The target is Fe2+ transport system protein A from Methanomicrobiales.

Target sequence: MQRMPLSFLTPGTEAVVTDVRAGHGMLNRLSAMGICPKSRITVVCADRGSLIVSVAGSRYALSKGMAMKIHVGISAPGGAA

Starting nanobody, numbered sequentially along the chain: QVQLVESGGGLVQPGGSLRLSCVASGFTYLTFNDYRFGWFRQAPGKEREGLSLIGVGSNPDTSYSDSVKGRFTISRDNAKNTVYLQMNSLKPEDTAVYYCVAIVAVRGIQYVYWGQGTQVTVSS

The two are predicted to dock like this:
Amino acid sequence: MQRMPLSFLTPGTEAVVTDVRAGHGMLNRLSAMGICPKSRITVVCADRGSLIVSVAGSRYALSKGMAMKIHVGISAPGGAA
Amino acid sequence: QVQLVESGGGLVQPGGSLRLSCVASGFTYLTFNDYRFGWFRQAPGKEREGLSLIGVGSNPDTSYSDSVKGRFTISRDNAKNTVYLQMNSLKPEDTAVYYCVAIVAVRGIQYVYWGQGTQVTVSS
Repeated sequence: MQRMPLSFLTPGTEAVVTDVRAGHGMLNRLSAMGICPKSRITVVCADRGSLIVSVAGSRYALSKGMAMKIHVGISAPGGAA
Repeated sequence: QVQLVESGGGLVQPGGSLRLSCVASGFTYLTFNDYRFGWFRQAPGKEREGLSLIGVGSNPDTSYSDSVKGRFTISRDNAKNTVYLQMNSLKPEDTAVYYCVAIVAVRGIQYVYWGQGTQVTVSS
């Protein structure tokens, strides 16, 4: 499983949250949105200055800085061109 | 297959600067301009850490981790198929192997290509 900041995901990809490296207040906010370890998260699109994600059927806008603090894991694809 | 070759690493004193380069080649159906690029680092015994990302286009978006924001600057020169990381105000905790990455998605599958890495050592 490759691990990277959420910002590194290309729109249309799905990953599993592995770690969130933020202060207590921000951790509570992200957890309330369902962004916590083992949660599935999908990048819907990138819009200048933010990343739109889907978590548990809801969409949220995350700043680029916050998306760098959310770490995710993806499966490496076999036989990539 | 996409190949990435980093250079510019070395030994530097705390407070110093280094500029890393990453030359990309071996593109298949896509071109250098279609890829996002980023930098990771890995210190001995630690997990890889994503540092910076640069997007596509003539005015590409950039992103930085808190650990390097304000000290490191990512850039790209599409004419030379090269990505740069300017590292200023270096600290001993910046000691690591630095890797360039190229990132693209094809039909919803993300592909990540890694360079060989270049060693950066910050020591007095």

All structures and outcomes described here were computed, and none was measured.

The first variant put alanine in place of Val112, a CDR3 residue that only grazed the target's Gln2 and Met4. Our model estimated that the edit left binding about the same, so the starting design remained the parent. Ala112 brushed target Pro77 instead, and the valine had probably contributed little.

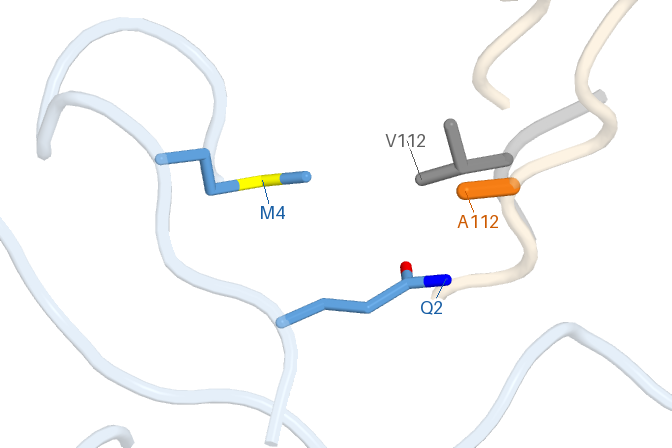
Alanine (orange) in place of Val112 (gray), with target Gln2 and Met4 in blue. In every panel, a dashed line is a polar contact in that particular model; the text counts only contacts that most of the models share.

Next came tyrosine in place of Gln110 in CDR3. The glutamine lay against target Leu9 and hydrogen-bonded to the backbone of Phe8 and Thr10 and to the Thr10 side chain. According to the prediction, this variant bound far worse than the parent, and it was dropped. No reliable complex emerged, but a bulky ring could probably neither fit the space nor reproduce the amide's hydrogen bonds.

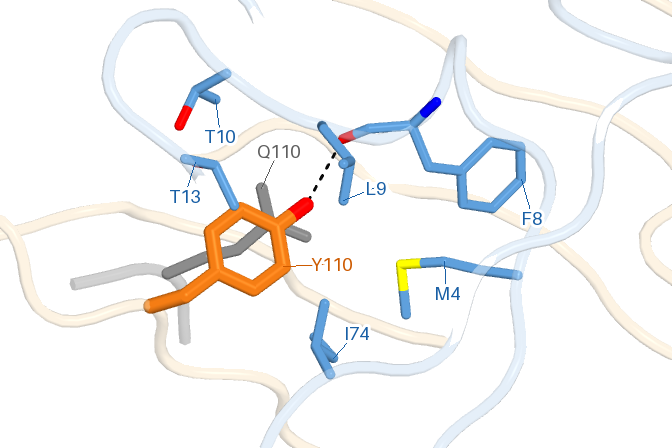
Tyrosine in place of Gln110, with target Phe8, Leu9, Thr10 and their neighbors.

Threonine in place of Gln110 put a small polar residue at the same contact with target Phe8 through Thr10. The computed binding call was a loss, and the glutamine stayed. The pose was uncertain, but threonine was likely too short to reach the same partners, which suggested that polarity alone was insufficient.

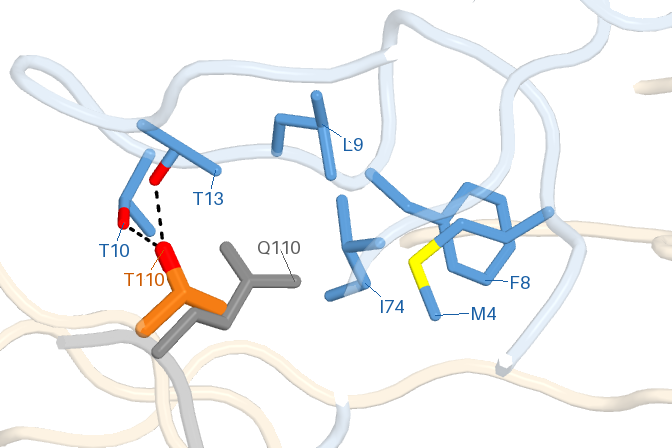
Threonine in place of Gln110, with target Phe8, Leu9, Thr10 and their neighbors.

One variant combined proline in place of Val56 in CDR2 with alanine in place of Ile103 in CDR3. Val56 had no lasting contact with the target, whereas Ile103 rested on its Phe8. Per the model, the pair probably lowered affinity, and neither edit was kept. With no dependable pose, either an altered CDR2 backbone or lost packing against the ring could have been responsible.

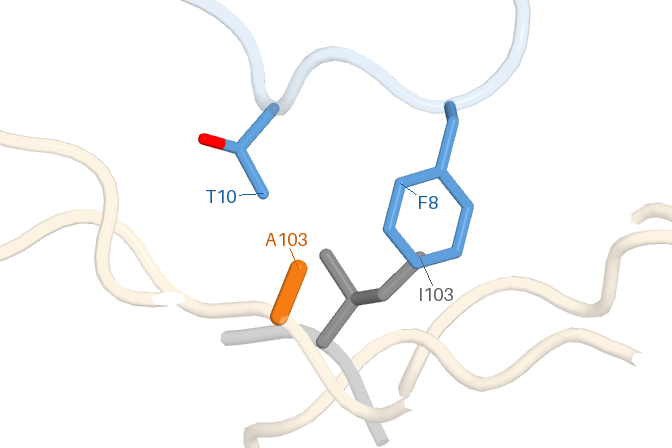
Alanine in place of Ile103, with target Phe8 and Thr10.

Phenylalanine in place of Tyr113 removed a hydroxyl from a CDR3 residue that made no persistent target contact. With this edit, predicted affinity was essentially preserved, and the parent stood. Phe113 also stayed out of the interface, so the hydroxyl appeared dispensable.

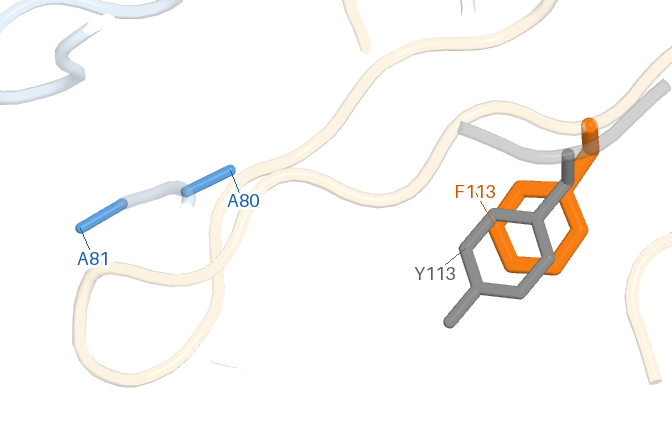
Phenylalanine in place of Tyr113, with target Ala80 and Ala81.

Phenylalanine in place of Gly38 in CDR1 came together with tryptophan in place of Thr62 in CDR2. The glycine just reached target Phe8, and the threonine's backbone hydrogen-bonded to target Lys64. Our model estimated that the pair greatly diminished binding, and it was discarded. The nanobody could not be placed with confidence. A ring at position 38 may have taken the room that target Phe8 needed, although the tryptophan could also have been at fault.

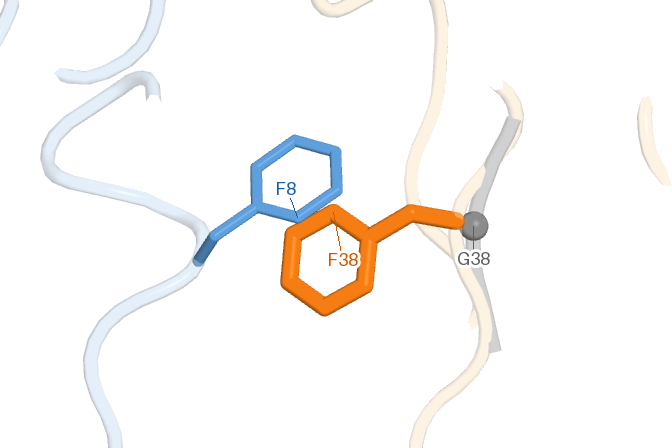
Phenylalanine in place of Gly38, laid onto the parent's pose, with target Phe8.

Threonine was then tried in place of Ala105, whose methyl group sat against target Thr10. According to the prediction, this CDR3 variant bound worse than the parent, so alanine was retained. The new contacts could not be trusted, but a branched side chain plausibly crowded a close fit.

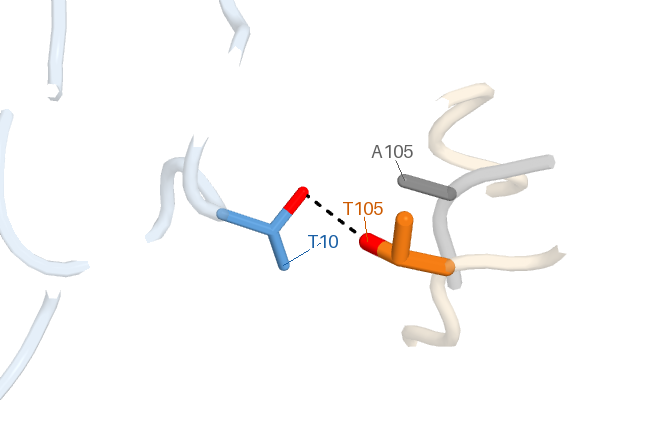
Threonine in place of Ala105, with target Thr10.

Alanine in place of Ile103 returned on its own, shortening the side chain that met target Phe8. The computed call was a loss, and the edit was set aside. Although no clear pose emerged, this edit evidently sufficed to do harm without Pro56, probably by removing hydrophobic surface from the ring.

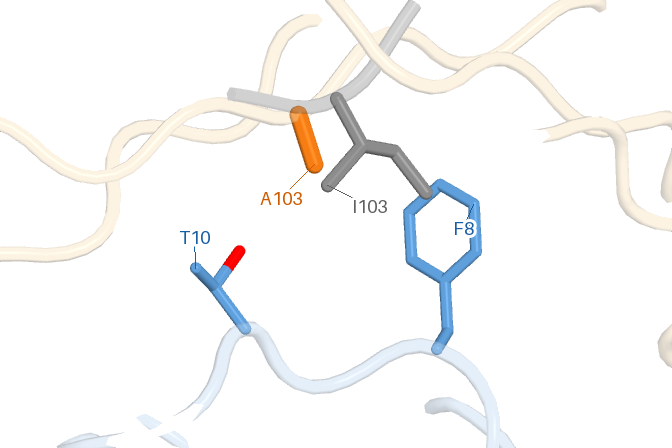
Alanine in place of Ile103, with target Phe8 and Thr10.

Aspartate in place of Gly38 introduced a charge where the nanobody lightly touched target Phe8. Per the model, it probably lowered affinity a great deal, and glycine stayed. The binding mode was unresolved, but a carboxylate beside that ring would likely bring both crowding and a cost for shedding water.

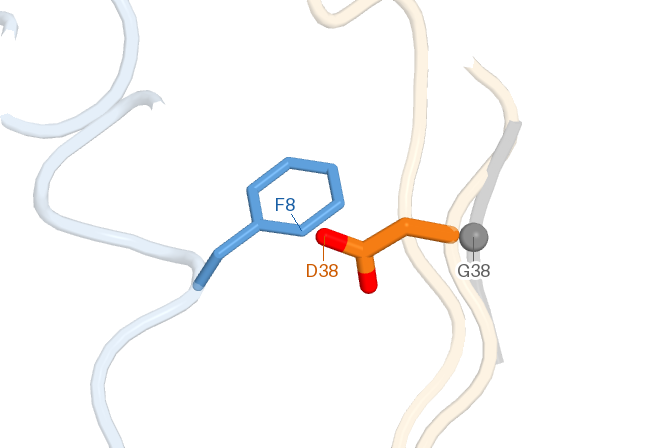
Aspartate in place of Gly38, laid onto the parent's pose, with target Phe8.

Glycine in place of Ile103 was paired with arginine in place of Val112, changing both the contact with target Phe8 and the glancing one with Gln2 and Met4. With these edits, predicted affinity slipped, and both were dropped. There was no convincing complex to inspect. Losing the isoleucine could have been enough, given the alanine result, but the arginine's share was unknown.

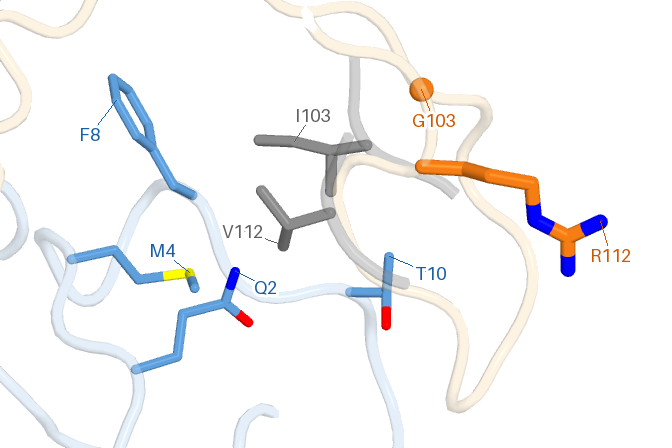
Glycine in place of Ile103 and arginine in place of Val112, with target Gln2, Met4, Phe8 and Thr10.

Another CDR3 variant had histidine in place of Ala105 and threonine in place of Gly108. The alanine had leaned on target Thr10, while the glycine skimmed Gly12 and Thr13. Our model estimated that the pair sharply diminished binding, and the parent was kept. No pose was reliable. Histidine may have crowded Thr10, or the loop may have needed glycine's backbone freedom, and the two effects could not be separated.

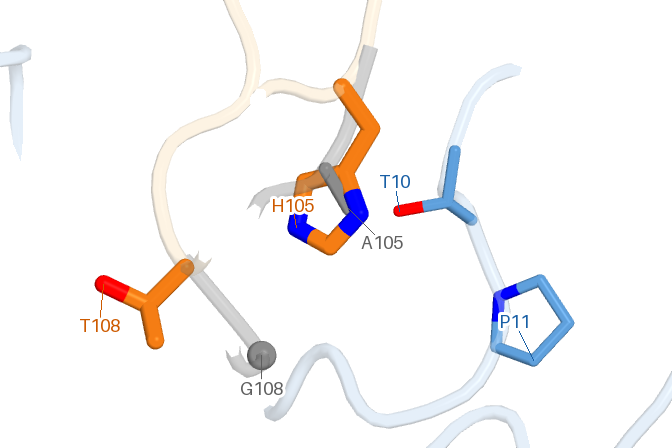
Histidine in place of Ala105 and threonine in place of Gly108, with target Thr10 and Pro11.

Lysine in place of Ile103 exchanged the branched hydrocarbon on target Phe8 for a long, charged chain. According to the prediction, the variant bound far worse than the parent, and it went no further. Its placement was uncertain, but burying a charge in this nonpolar contact was probably costlier than leaving a gap.

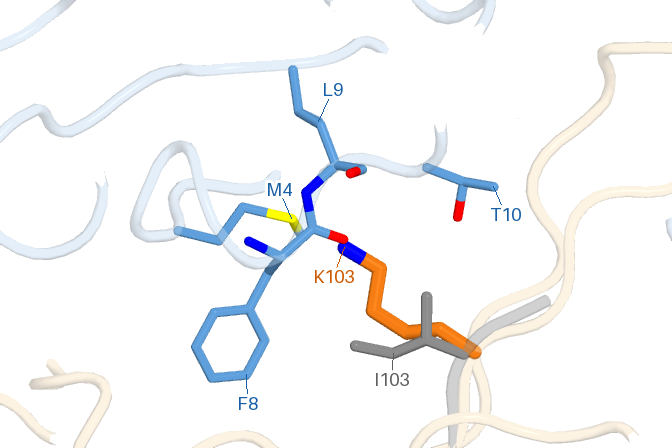
Lysine in place of Ile103, laid onto the parent's pose, with target Met4, Phe8, Leu9 and Thr10.

Asparagine in place of Ile103 offered target Phe8 a neutral, polar neighbor closer to isoleucine in size. The computed call was a loss, leaving the parent unchanged. Again the complex was poorly defined, but an amide seemed a poor substitute for hydrocarbon against the ring.

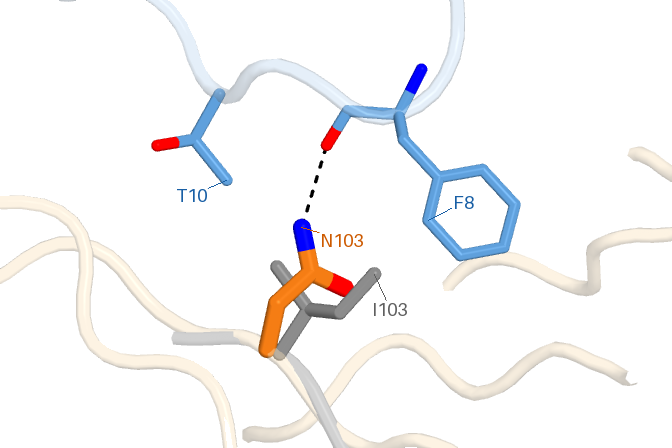
Asparagine in place of Ile103, with target Phe8 and Thr10.

Methionine went in place of Arg36 in CDR1, where the arginine hydrogen-bonded to the target's backbone at Ser7, Phe8 and Leu9, and also to Thr10. Per the model, the edit probably boosted affinity, and this variant became the parent. Met36 only grazed target Phe8 and Thr10. Elsewhere, the nanobody's Asp61 gained a hydrogen bond to the backbone of target Gly49, and its Gln110 settled against Thr10 while losing the bond to the Phe8 backbone. These contacts did not readily explain the gain. Perhaps the arginine's hydrogen bonds had never repaid the cost of partly burying its charge.

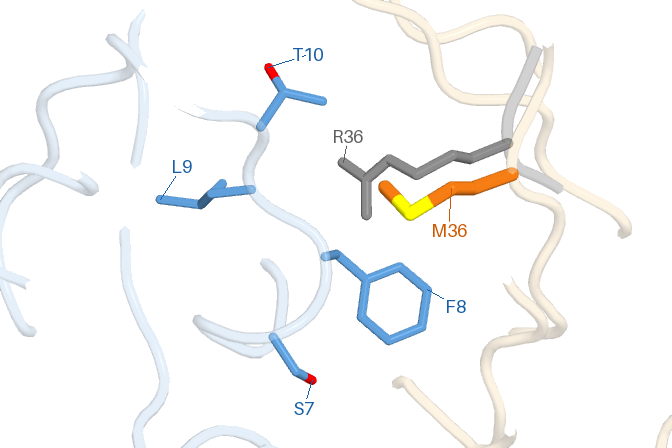
Methionine in place of Arg36, with target Ser7, Phe8, Leu9 and Thr10.

On that parent came proline in place of Ile103, which lay on target Phe8, and threonine in place of Val104, which brushed target Thr10. With these edits, predicted affinity climbed, and both were carried forward. Pro103 still packed against Phe8, Thr104 still brushed Thr10, and the nanobody's Gln110 gained packing against target Thr13 and Ile74. Proline's ring presumably supplied the nonpolar contact that the earlier replacements had not, and it may also have stiffened CDR3 favorably. Neither edit was tested alone, however, so the credit belonged to the pair.

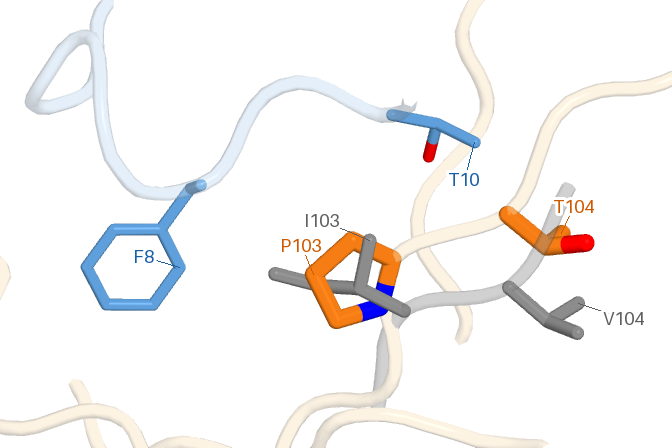
Proline in place of Ile103 and threonine in place of Val104, with target Phe8 and Thr10.

Lysine was tried in place of Tyr113, which still had no regular partner on the target. Our model estimated that binding hardly changed, and the tyrosine stayed. Lys113 found no steady partner either, which probably explained why a charge was tolerated here.

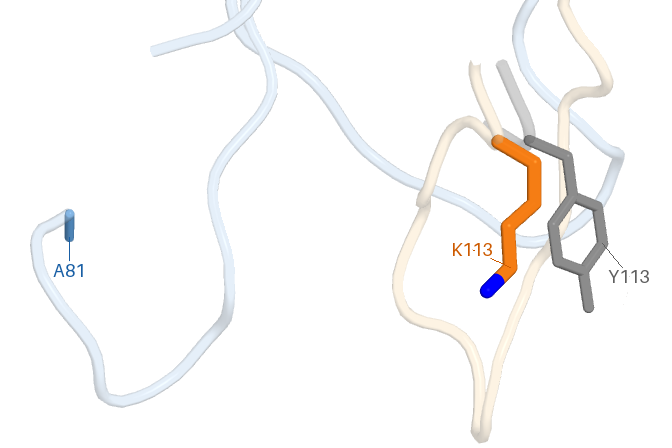
Lysine in place of Tyr113, with target Ala81.

Glycine in place of Asp61 removed a CDR2 side chain that formed a salt bridge with target Lys64 and a hydrogen bond to the Gly49 backbone. According to the prediction, the variant bound better than the parent, and the edit was kept. Gly61 made only slight contact with target Arg48, but the backbone of the nanobody's Asn59 gained a hydrogen bond to that arginine. Glycine's flexibility may have let the loop adopt a fit worth more than the aspartate's interactions.

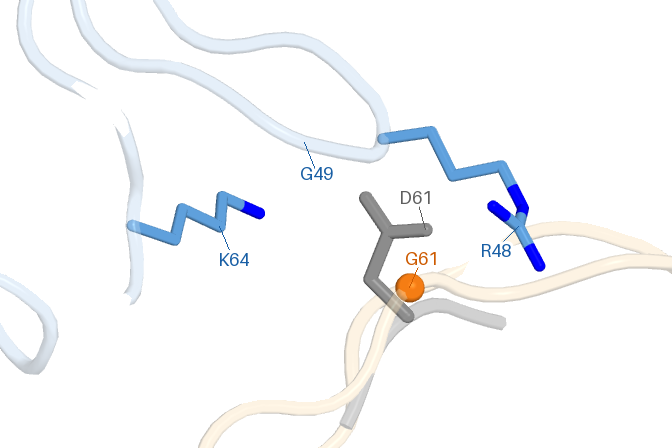
Glycine in place of Asp61, with target Arg48, Gly49 and Lys64.

That variant was the best overall, carrying methionine in place of Arg36, glycine in place of Asp61, proline in place of Ile103 and threonine in place of Val104. It was predicted to bind far better than the starting nanobody, with moderate confidence in the modelled interface.

Final sequence: QVQLVESGGGLVQPGGSLRLSCVASGFTYLTFNDYMFGWFRQAPGKEREGLSLIGVGSNPGTSYSDSVKGRFTISRDNAKNTVYLQMNSLKPEDTAVYYCVAPTAVRGIQYVYWGQGTQVTVSS

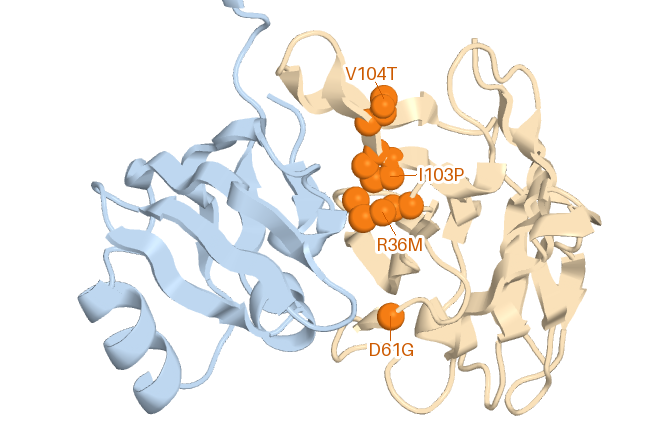
The final complex, with the target in pale blue, the nanobody in pale orange and the side chains that differ from the start as orange spheres.

Taken together, the predictions favored a close, nonpolar fit around target Phe8. In the final model, the nanobody's Phe40, Leu53, Val101 and Pro103 provided it. Position 103 accepted isoleucine, or proline alongside Thr104, but fared worse with very small, polar or charged residues. Nearby, methionine was preferred to arginine at 36, and both variants that gave position 38 a side chain did badly.

Around target Thr10, the predictions favored a small alanine at 105 and glutamine at 110, whose reach and amide appeared to serve both packing and hydrogen bonding. In CDR2 they favored glycine at 61, with Asn59 engaging target Arg48. Salt bridges from the framework's Glu47 and Asp66 to target Arg3 and Lys69, respectively, appeared in both the starting and final models but were never tested. Position 113 tolerated both replacements, and 112 tolerated alanine. The changes to avoid, by these predictions, were adding charge beside target Phe8, stripping away its hydrophobic neighbors, crowding Thr10 and replacing the nanobody's Gln110.